A tryptophan near the end of a short helix is the landmark of this site, with a glutamine-bearing loop just beyond it and further helices close by. It belongs to a VapC family toxin of a type II toxin-antitoxin system from a Verrucomicrobiae bacterium, and the binder is an antibody Fv. All structures and outcomes described here are computed with a structural model, so the effects are plausible predictions that no experiment has verified.

The target sequence, which may be one domain of the protein, is: MEGTFRRRIDEGNPVGDMTLIDTNILIDIWTQDPNWYQWSSGEFGNCLAAGEVAINPVIAAELSLGFSSETDFQSALALANLIRLDLPFGASFRAGEAYKIYRKRGGRKTSTLPDFFIGAHAELSGIPILTRNPSGFQTYFPRVALISPKLVPAPETTRP

The starting design is: VH: EVQLLESGGGLEQPGGSLRLSCVVSGFSLGALNMNWVRQAPGKGLEWVAIIYVYDGKTYHADSVKGRFTISRDDSKNTLFLQMNNLRAEDTAVYYCTTSPLYPRNQIFNFWGQGTLVTVSS VL: DIVMTQSPLSLPVSPGEPASISCRSTQSLLSNGRNYLDWYLQKPGQSPQLLIYLASNRASGVPDRFSGSGSGTYFTLKISRVEAEDFGVYYCVQTLQRLRTFGQGTKLEIK

Computed backbone of the complex, before any changes:
Amino acid sequence: MEGTFRRRIDEGNPVGDMTLIDTNILIDIWTQDPNWYQWSSGEFGNCLAAGEVAINPVIAAELSLGFSSETDFQSALALANLIRLDLPFGASFRAGEAYKIYRKRGGRKTSTLPDFFIGAHAELSGIPILTRNPSGFQTYFPRVALISPKLVPAPETTRP
Amino acid sequence: EVQLLESGGGLEQPGGSLRLSCVVSGFSLGALNMNWVRQAPGKGLEWVAIIYVYDGKTYHADSVKGRFTISRDDSKNTLFLQMNNLRAEDTAVYYCTTSPLYPRNQIFNFWGQGTLVTVSS
Amino acid sequence: DIVMTQSPLSLPVSPGEPASISCRSTQSLLSNGRNYLDWYLQKPGQSPQLLIYLASNRASGVPDRFSGSGSGTYFTLKISRVEAEDFGVYYCVQTLQRLRTFGQGTKLEIK
Repeated sequence: MEGTFRRRIDEGNPVGDMTLIDTNILIDIWTQDPNWYQWSSGEFGNCLAAGEVAINPVIAAELSLGFSSETDFQSALALANLIRLDLPFGASFRAGEAYKIYRKRGGRKTSTLPDFFIGAHAELSGIPILTRNPSGFQTYFPRVALISPKLVPAPETTRP
Repeated sequence: EVQLLESGGGLEQPGGSLRLSCVVSGFSLGALNMNWVRQAPGKGLEWVAIIYVYDGKTYHADSVKGRFTISRDDSKNTLFLQMNNLRAEDTAVYYCTTSPLYPRNQIFNFWGQGTLVTVSS
Repeated sequence: DIVMTQSPLSLPVSPGEPASISCRSTQSLLSNGRNYLDWYLQKPGQSPQLLIYLASNRASGVPDRFSGSGSGTYFTLKISRVEAEDFGVYYCVQTLQRLRTFGQGTKLEIK
């Protein structure tokens, strides 16, 4: 429980009990990842016990890469009791702003990153993100609540 | 209703080969991790192999590694166990079974009826 | 591999009496607040069925006379009053790792 942000959310979360689930959480569970399965499955279960868990189309697209058919993908998702949220159009400007900041910091990708849409969605909707990779969200969306193994301060000048 | 039906067992000589099949109905193979578990006569359960749904990666017990291969054909909703270089100690009832993707969904822990493999000279 | 060791291997019991079965692992099964240990029952002539998951949670349809407890490397399955349908072989299994391992089994049999 130490190093998991979830405890703060459980104790007074003003946005209700919905949590947006980062892609790697479900991949860890589906592959029984040797390093992260126990953490990801445990925290996913904790979020579900406390309220609702959700994904959006950006997360769903990333999840789909390991399935050979849409039917199999939809079947695996159905077992998770996930809420499927639309990506709100209103998140678009904030995702673009995050991308501008990324490029100013020396980032080399020539297109907007999926995490910027995920972070912008969470920020607009006032819901936390369950993730084991907090650094990008900490850097570009510092006001979004994160449930993560350990929050690490992002260096302002060293990330591309 | 979910059903798992194993077939392909029988009598073989040491060094021979068999291919076991497990036809799944009532649910898609693509939604569950699939396993083979065996039980030698009068003995306990032994995990043999698993295939993961998401990335299709496979893992085998050391006792069968290099000789047995788990695989699946999603178009036929069928799990396979190719058993090569059979040994007497491979004599067992072989079960196909599911592992749920999520620990809380334990109602998706299904087992077939088993198929007997006998290896003797 | 994580080795699972059950005790006793045979447990004669009269119907109506309690039963207790233990399981030890060579490594801790506790991770992130959860114990990755399941219990199965295999009745004569049947495939195994899940009884307890994550050390202490009863599977759907399992009577409340079955309870699981323990943590880390030592776990116990208890039956408060053994009934006729409870006889068979009980297995613990670790689910912490991809390479799952079963205990040797405990045969619960009529005294």

Heavy-chain and light-chain residues carry the prefixes H: and L:, numbered sequentially along each chain, and target residues have no prefix. At the outset, the heavy chain covers the landmark W30, its neighbors and the helix bearing A76 and L79. The light chain lies along the helix from Y37 to N46, and both chains reach the loop residue Q32. Each step mutates the parent, meaning the best design so far, and is compared with it.

The first step, H:Y52->F in CDR-H2, leaves the ranking about where it was. The tyrosine rests against T31 and Q32 and forms a hydrogen bond with Q32. Phenylalanine, lacking the hydroxyl, keeps the packing and gives up the bond, while elsewhere H:R104 loses touch with L48. The hydroxyl therefore seems to add little, perhaps because water can satisfy the glutamine equally well. The starting design remains the parent.

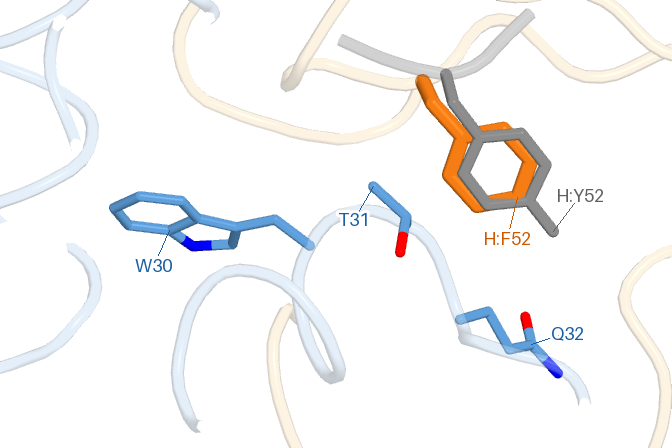
H:Y52->F beside W30, T31 and Q32, with the old side chain in gray, the new one in orange and target residues in blue. Throughout, dashed lines are the polar contacts of just the one model drawn; the discussion ignores those that don't recur across predictions.

The paired CDR-L3 mutations L:L96->H and L:Q97->H also rank about level with the parent. At L:96, histidine preserves the leucine's packing and backbone hydrogen bond with Q38, and its polar ring adds a hydrogen bond to the same residue. At L:97, the backbone bond to Q32 disappears and the histidine only grazes that glutamine. A gain and a loss may cancel, or both may be minor. Neither mutation is kept.

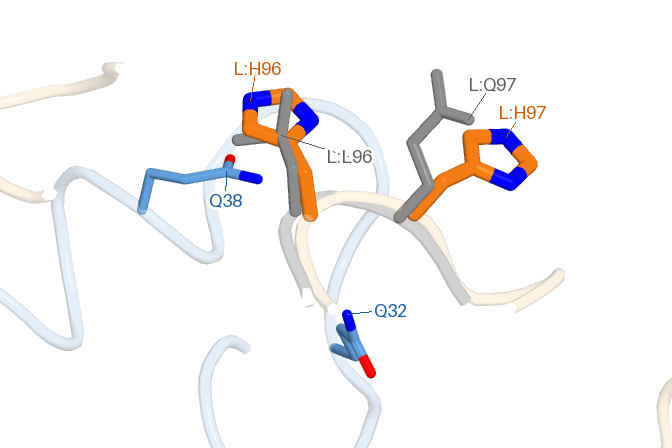
L:L96->H and L:Q97->H with Q32 and Q38.

With L:T95->Y, in the same loop, the calculation shows no real preference. This position binds Q32 through its backbone, which tyrosine does as well as threonine, and the large ring finds no steady partner of its own. In the heavy chain, H:N105 and H:F108 lose their contacts with L79 without an evident net cost. Threonine stays.

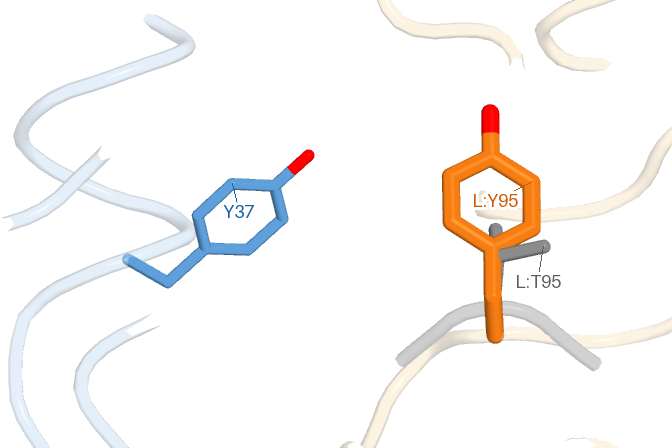
L:T95->Y shown with Y37.

Combining H:Y52->G with L:Q97->N gives a design that ranks worse. Glycine has no side chain to lay against T31 and Q32, and the asparagine loses the backbone bond from L:97 to Q32. The disturbance extends into CDR-H3, where H:L101 leaves W30 and A76 and H:Y102 no longer packs against W30, although H:V53 picks up a contact with the tryptophan. Since the L:97 bond was also lost in the histidine pair without a net penalty, the missing ring at H:52 is the likelier cause, but this step does not isolate it. Both mutations are discarded.

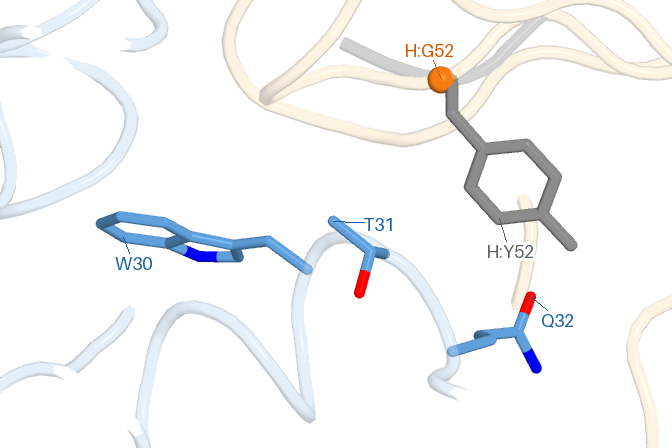
H:Y52->G with W30, T31 and Q32.

L:Y36->W together with L:L96->F is favored by the calculation. In CDR-L1, the tyrosine packs against Y37 and Q38 and hydrogen-bonds to S41 and the backbone of Q38. Tryptophan gives up those bonds but spreads its broader ring over Y37, Q38 and S41. In CDR-L3, phenylalanine retains the leucine's contacts with Q38 and adds a backbone hydrogen bond to Q32. Flat aromatic faces can lie well against a glutamine side chain, so the pair may enclose Q38 more snugly, though the credit cannot be divided between them. The double mutant becomes the parent.

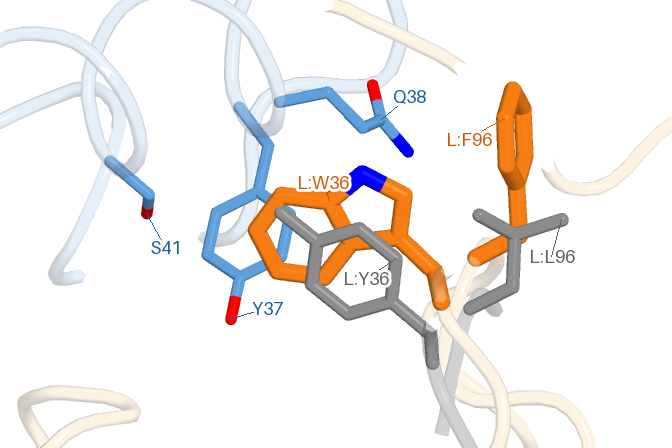
L:Y36->W and L:L96->F with Y37, Q38 and S41.

Against this new parent, L:R100->Y in CDR-L3 makes no appreciable difference. The arginine only brushes Q32, whereas tyrosine forms a hydrogen bond with it, and H:N33 gains a bond to the backbone of W30. In exchange, L:T95 and L:Q97 lose their backbone bonds to Q32, and L:F96 stops packing against Q38. The loop appears to swap one way of holding the glutamine for another, and the arginine is retained.

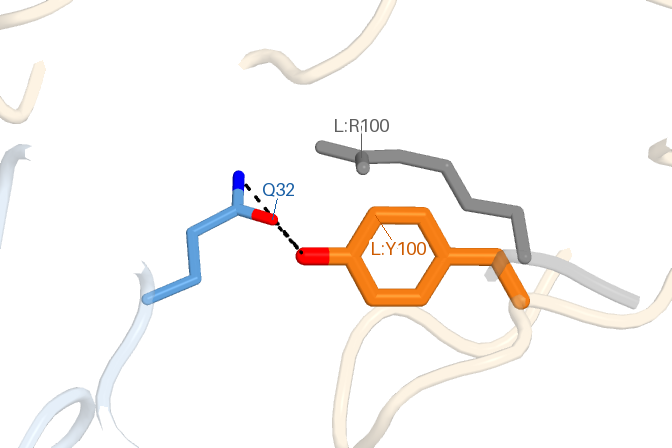
L:R100->Y next to Q32.

Shrinking the CDR-L1 ring with L:W36->F yields a ranking much like the parent's. Phenylalanine still covers Y37 and Q38 but falls short of S41. Neither that extra reach nor a polar group on the ring seems necessary here, which suggests that an aromatic face against Y37 and Q38 is sufficient. Tryptophan is carried forward.

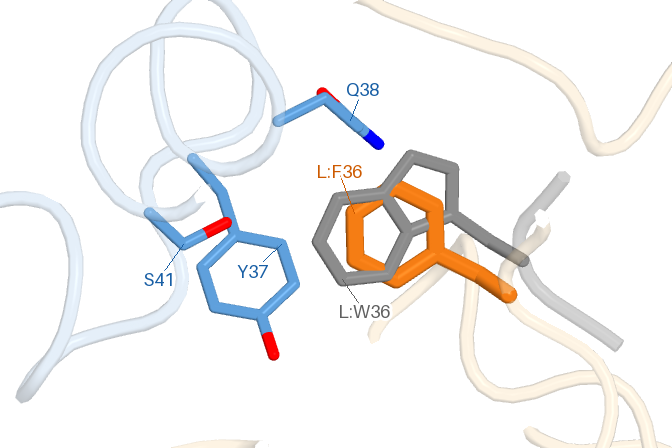
L:W36->F with Y37, Q38 and S41.

The CDR-L3 mutant L:R98->T is predicted to bind more weakly. Arginine lies along Q32 and hydrogen-bonds to the backbone of T31 and Q32, whereas threonine makes only glancing contact with Q32. Backbone carbonyls at the end of a helix lack their usual helical partners, and a long side chain tipped with hydrogen-bond donors is well suited to them. Threonine is probably too short to take over this role. As the only mutation in the step, it gives direct support for keeping L:R98.

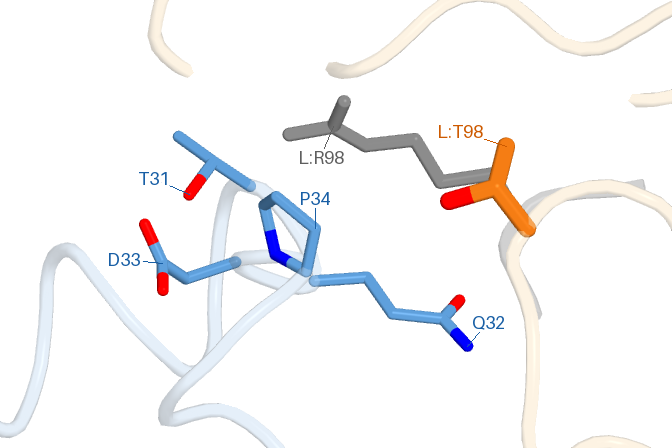
L:R98->T with T31, Q32, D33 and P34.

For L:R100->N, the predicted binding is essentially unchanged. Asparagine makes no lasting contact with the target, but the arginine it replaces has only a marginal one. L:T95 loses its backbone bond to Q32, and H:N33 again gains one to the backbone of W30. With arginine, tyrosine and asparagine all ranking alike, this position looks permissive, in contrast to the nearby L:R98. The parent stands.

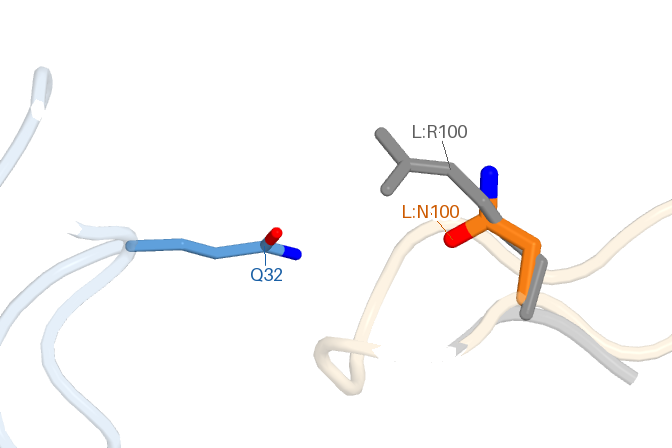
L:R100->N next to Q32.

The calculation disfavors H:Y54->N in CDR-H2. The tyrosine sits among I27, W30, T31, G66 and F67 and forms a hydrogen bond with the backbone of L63. Asparagine keeps that bond and still touches W30 and F67, but no longer reaches I27, T31 or G66. New contacts from H:V53 to W30 and F67, and from H:A31 to A76, do not make up the difference. Because the hydrogen bond survives, the penalty most plausibly comes from leaving a largely hydrophobic recess underfilled. Tyrosine is kept.

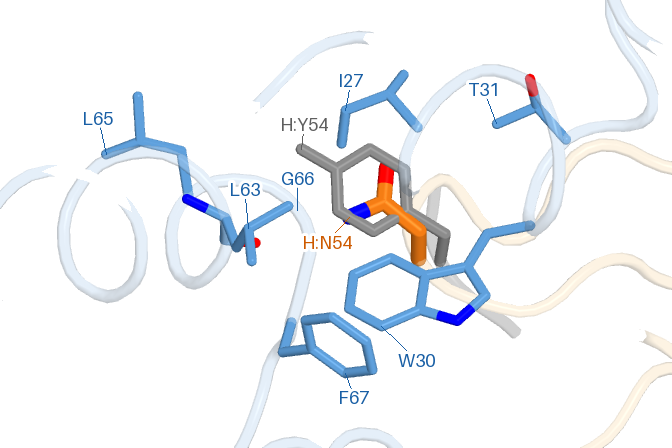
H:Y54->N among I27, W30, T31, L63, L65, G66 and F67.

H:R104->T, in CDR-H3, produces a design predicted to bind more tightly. The arginine leans on L48, while threonine has no steady contact with the target, and the only gain is that H:D55 now packs against T31. These contacts do not readily explain the result. One possibility is that holding a long, flexible, charged side chain against a leucine costs more than it returns; another is that threonine helps the loop settle. This design becomes the parent.

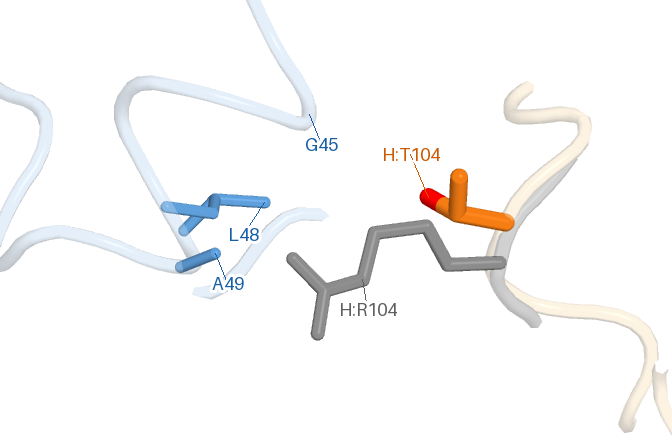
H:R104->T with G45, L48 and A49.

Introducing H:G30->E and H:N33->R into CDR-H1 makes the design rank worse. The glycine lies just within reach of F67 and D72, and the asparagine skims W30. After mutation, the glutamate has no stable partner, while the arginine bonds to the backbone of I29 and packs against Y37. The antibody also shifts on the target: H:F27 gains contacts with D72, A76 and L79, but H:S28 loses its hydrogen bond to D72, H:L101 leaves A76 and H:Y102 leaves I29. Crowding by the arginine or repulsion between the glutamate and D72 could be responsible, and the step cannot distinguish them. Neither is adopted.

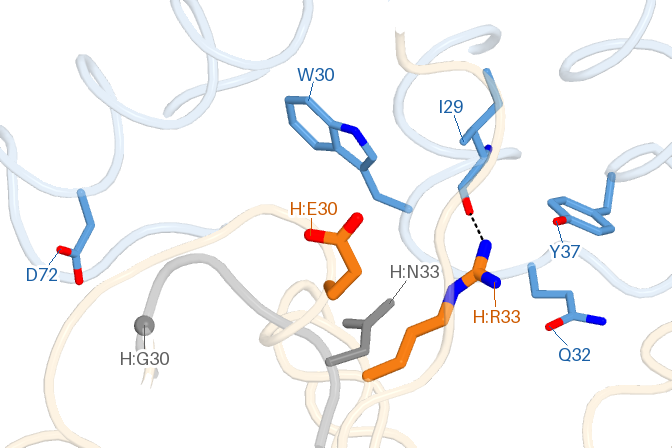
H:N33->R and H:G30->E with I29, W30, Q32, Y37 and D72.

L:R34->Y in CDR-L1 is neither favored nor disfavored. Both side chains lie over G42 and hydrogen-bond to N46, but only arginine also bonds to the backbone of G42. The tyrosine design adds contacts elsewhere, from H:F27 to L79, H:N33 to the backbone of W30 and H:P103 to Y37. Glycine leaves a flat patch on the helix that either side chain can apparently cover, so a positive charge does not seem essential. Arginine remains.

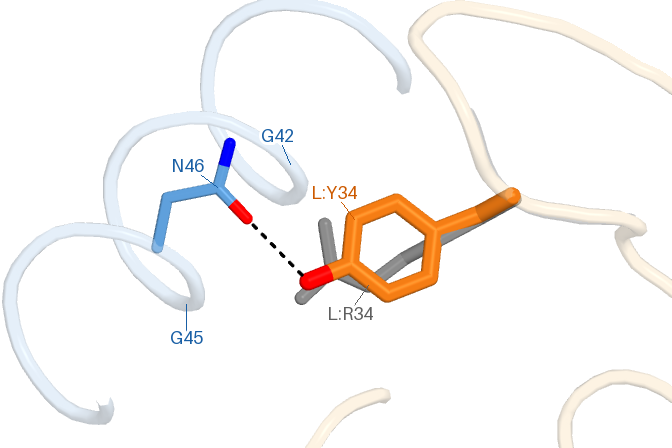
L:R34->Y with G42, G45 and N46.

The pair H:P103->D and L:S31->Y is disfavored by the calculation. In CDR-H3, proline packs against S41, which aspartate scarcely reaches. In CDR-L1, tyrosine keeps the serine's contact with Q38 and extends to W39. H:A31 and H:N33 gain contacts with S75 and W30, respectively, but H:Y102 loses its packing against W30 and its hydrogen bonds to W30 and the backbone of A76. Replacing a rigid proline with a charged residue may unsettle CDR-H3, although the bulky tyrosine could also contribute. The parent is unchanged.

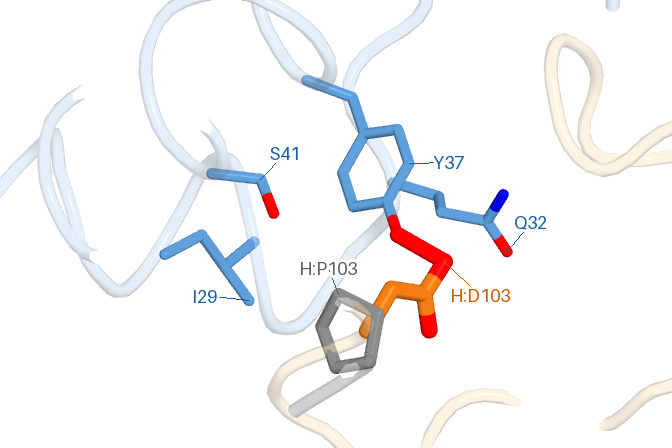
H:P103->D with I29, Q32, Y37 and S41.

H:Y102->L in CDR-H3 ranks about the same as the parent. The tyrosine lies among I29, W30, F44, L79 and A80, with hydrogen bonds to W30 and the backbone of A76. Leucine forms neither bond and packs only against I29, F44 and A80. Hydrophobic filling of this pocket may therefore be what matters, and the loss of the same bonds in the preceding step is unlikely to explain that penalty alone. Tyrosine stays in place.

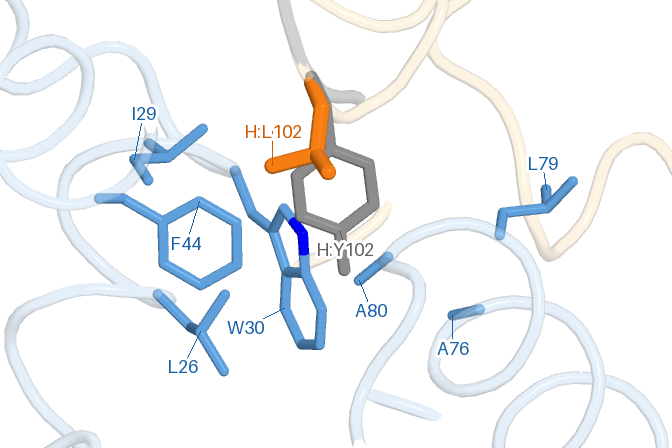
H:Y102->L among L26, I29, W30, F44, A76, L79 and A80.

L:S31->Q in CDR-L1 leaves predicted binding much as it was. Glutamine packs against Q38 just as serine does, and its longer side chain finds no additional hydrogen bond. The position thus accepts some extra length, though this does not establish that it would accept tyrosine alone. Serine is retained.

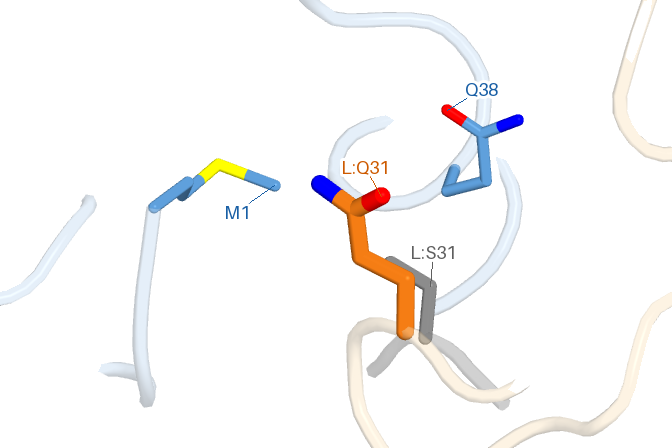
L:S31->Q with M1 and Q38.

The best design overall carries L:Y36->W, L:L96->F and H:R104->T. It ranks far better than the starting design, and its interface is predicted with confidence.

Its sequence is: VH: EVQLLESGGGLEQPGGSLRLSCVVSGFSLGALNMNWVRQAPGKGLEWVAIIYVYDGKTYHADSVKGRFTISRDDSKNTLFLQMNNLRAEDTAVYYCTTSPLYPTNQIFNFWGQGTLVTVSS VL: DIVMTQSPLSLPVSPGEPASISCRSTQSLLSNGRNWLDWYLQKPGQSPQLLIYLASNRASGVPDRFSGSGSGTYFTLKISRVEAEDFGVYYCVQTFQRLRTFGQGTKLEIK

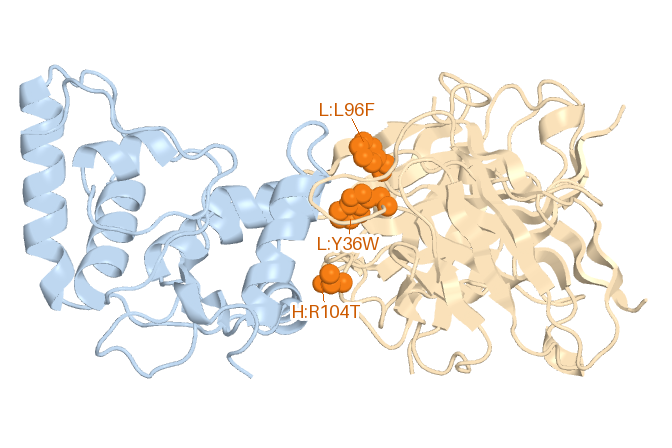
The whole final complex, with the target in pale blue, the binder in pale orange and the side chains that differ from the start as orange spheres.

The predictions favor a binder that fills the hydrophobic spaces around W30 and holds the adjoining loop by its backbone. The clearest requirements are a large ring at H:54, where tyrosine occupies the recess beside I27 and F67, and a long hydrogen-bond donor at L:98, where arginine reaches the backbone of T31 and Q32. H:102 can fill the pocket of I29, F44 and A80 with either tyrosine or leucine, and H:52 can cover T31 and Q32 with either tyrosine or phenylalanine. Around Q38, the favored combination is tryptophan or phenylalanine at L:36 with phenylalanine at L:96. Threonine is preferred to arginine at H:104, whereas L:31, L:34, L:95 and L:100 tolerate the single substitutions tried.

The calculation argues against small polar replacements at H:54 and L:98. With less certainty, since these mutations came in pairs, it also discourages removing the ring at H:52, placing large charged residues at H:30 and H:33, and exchanging H:P103 for aspartate. Across the site, well-fitted packing and the arginine's hold on the target backbone appear to count for more than additional hydrogen bonds to polar side chains.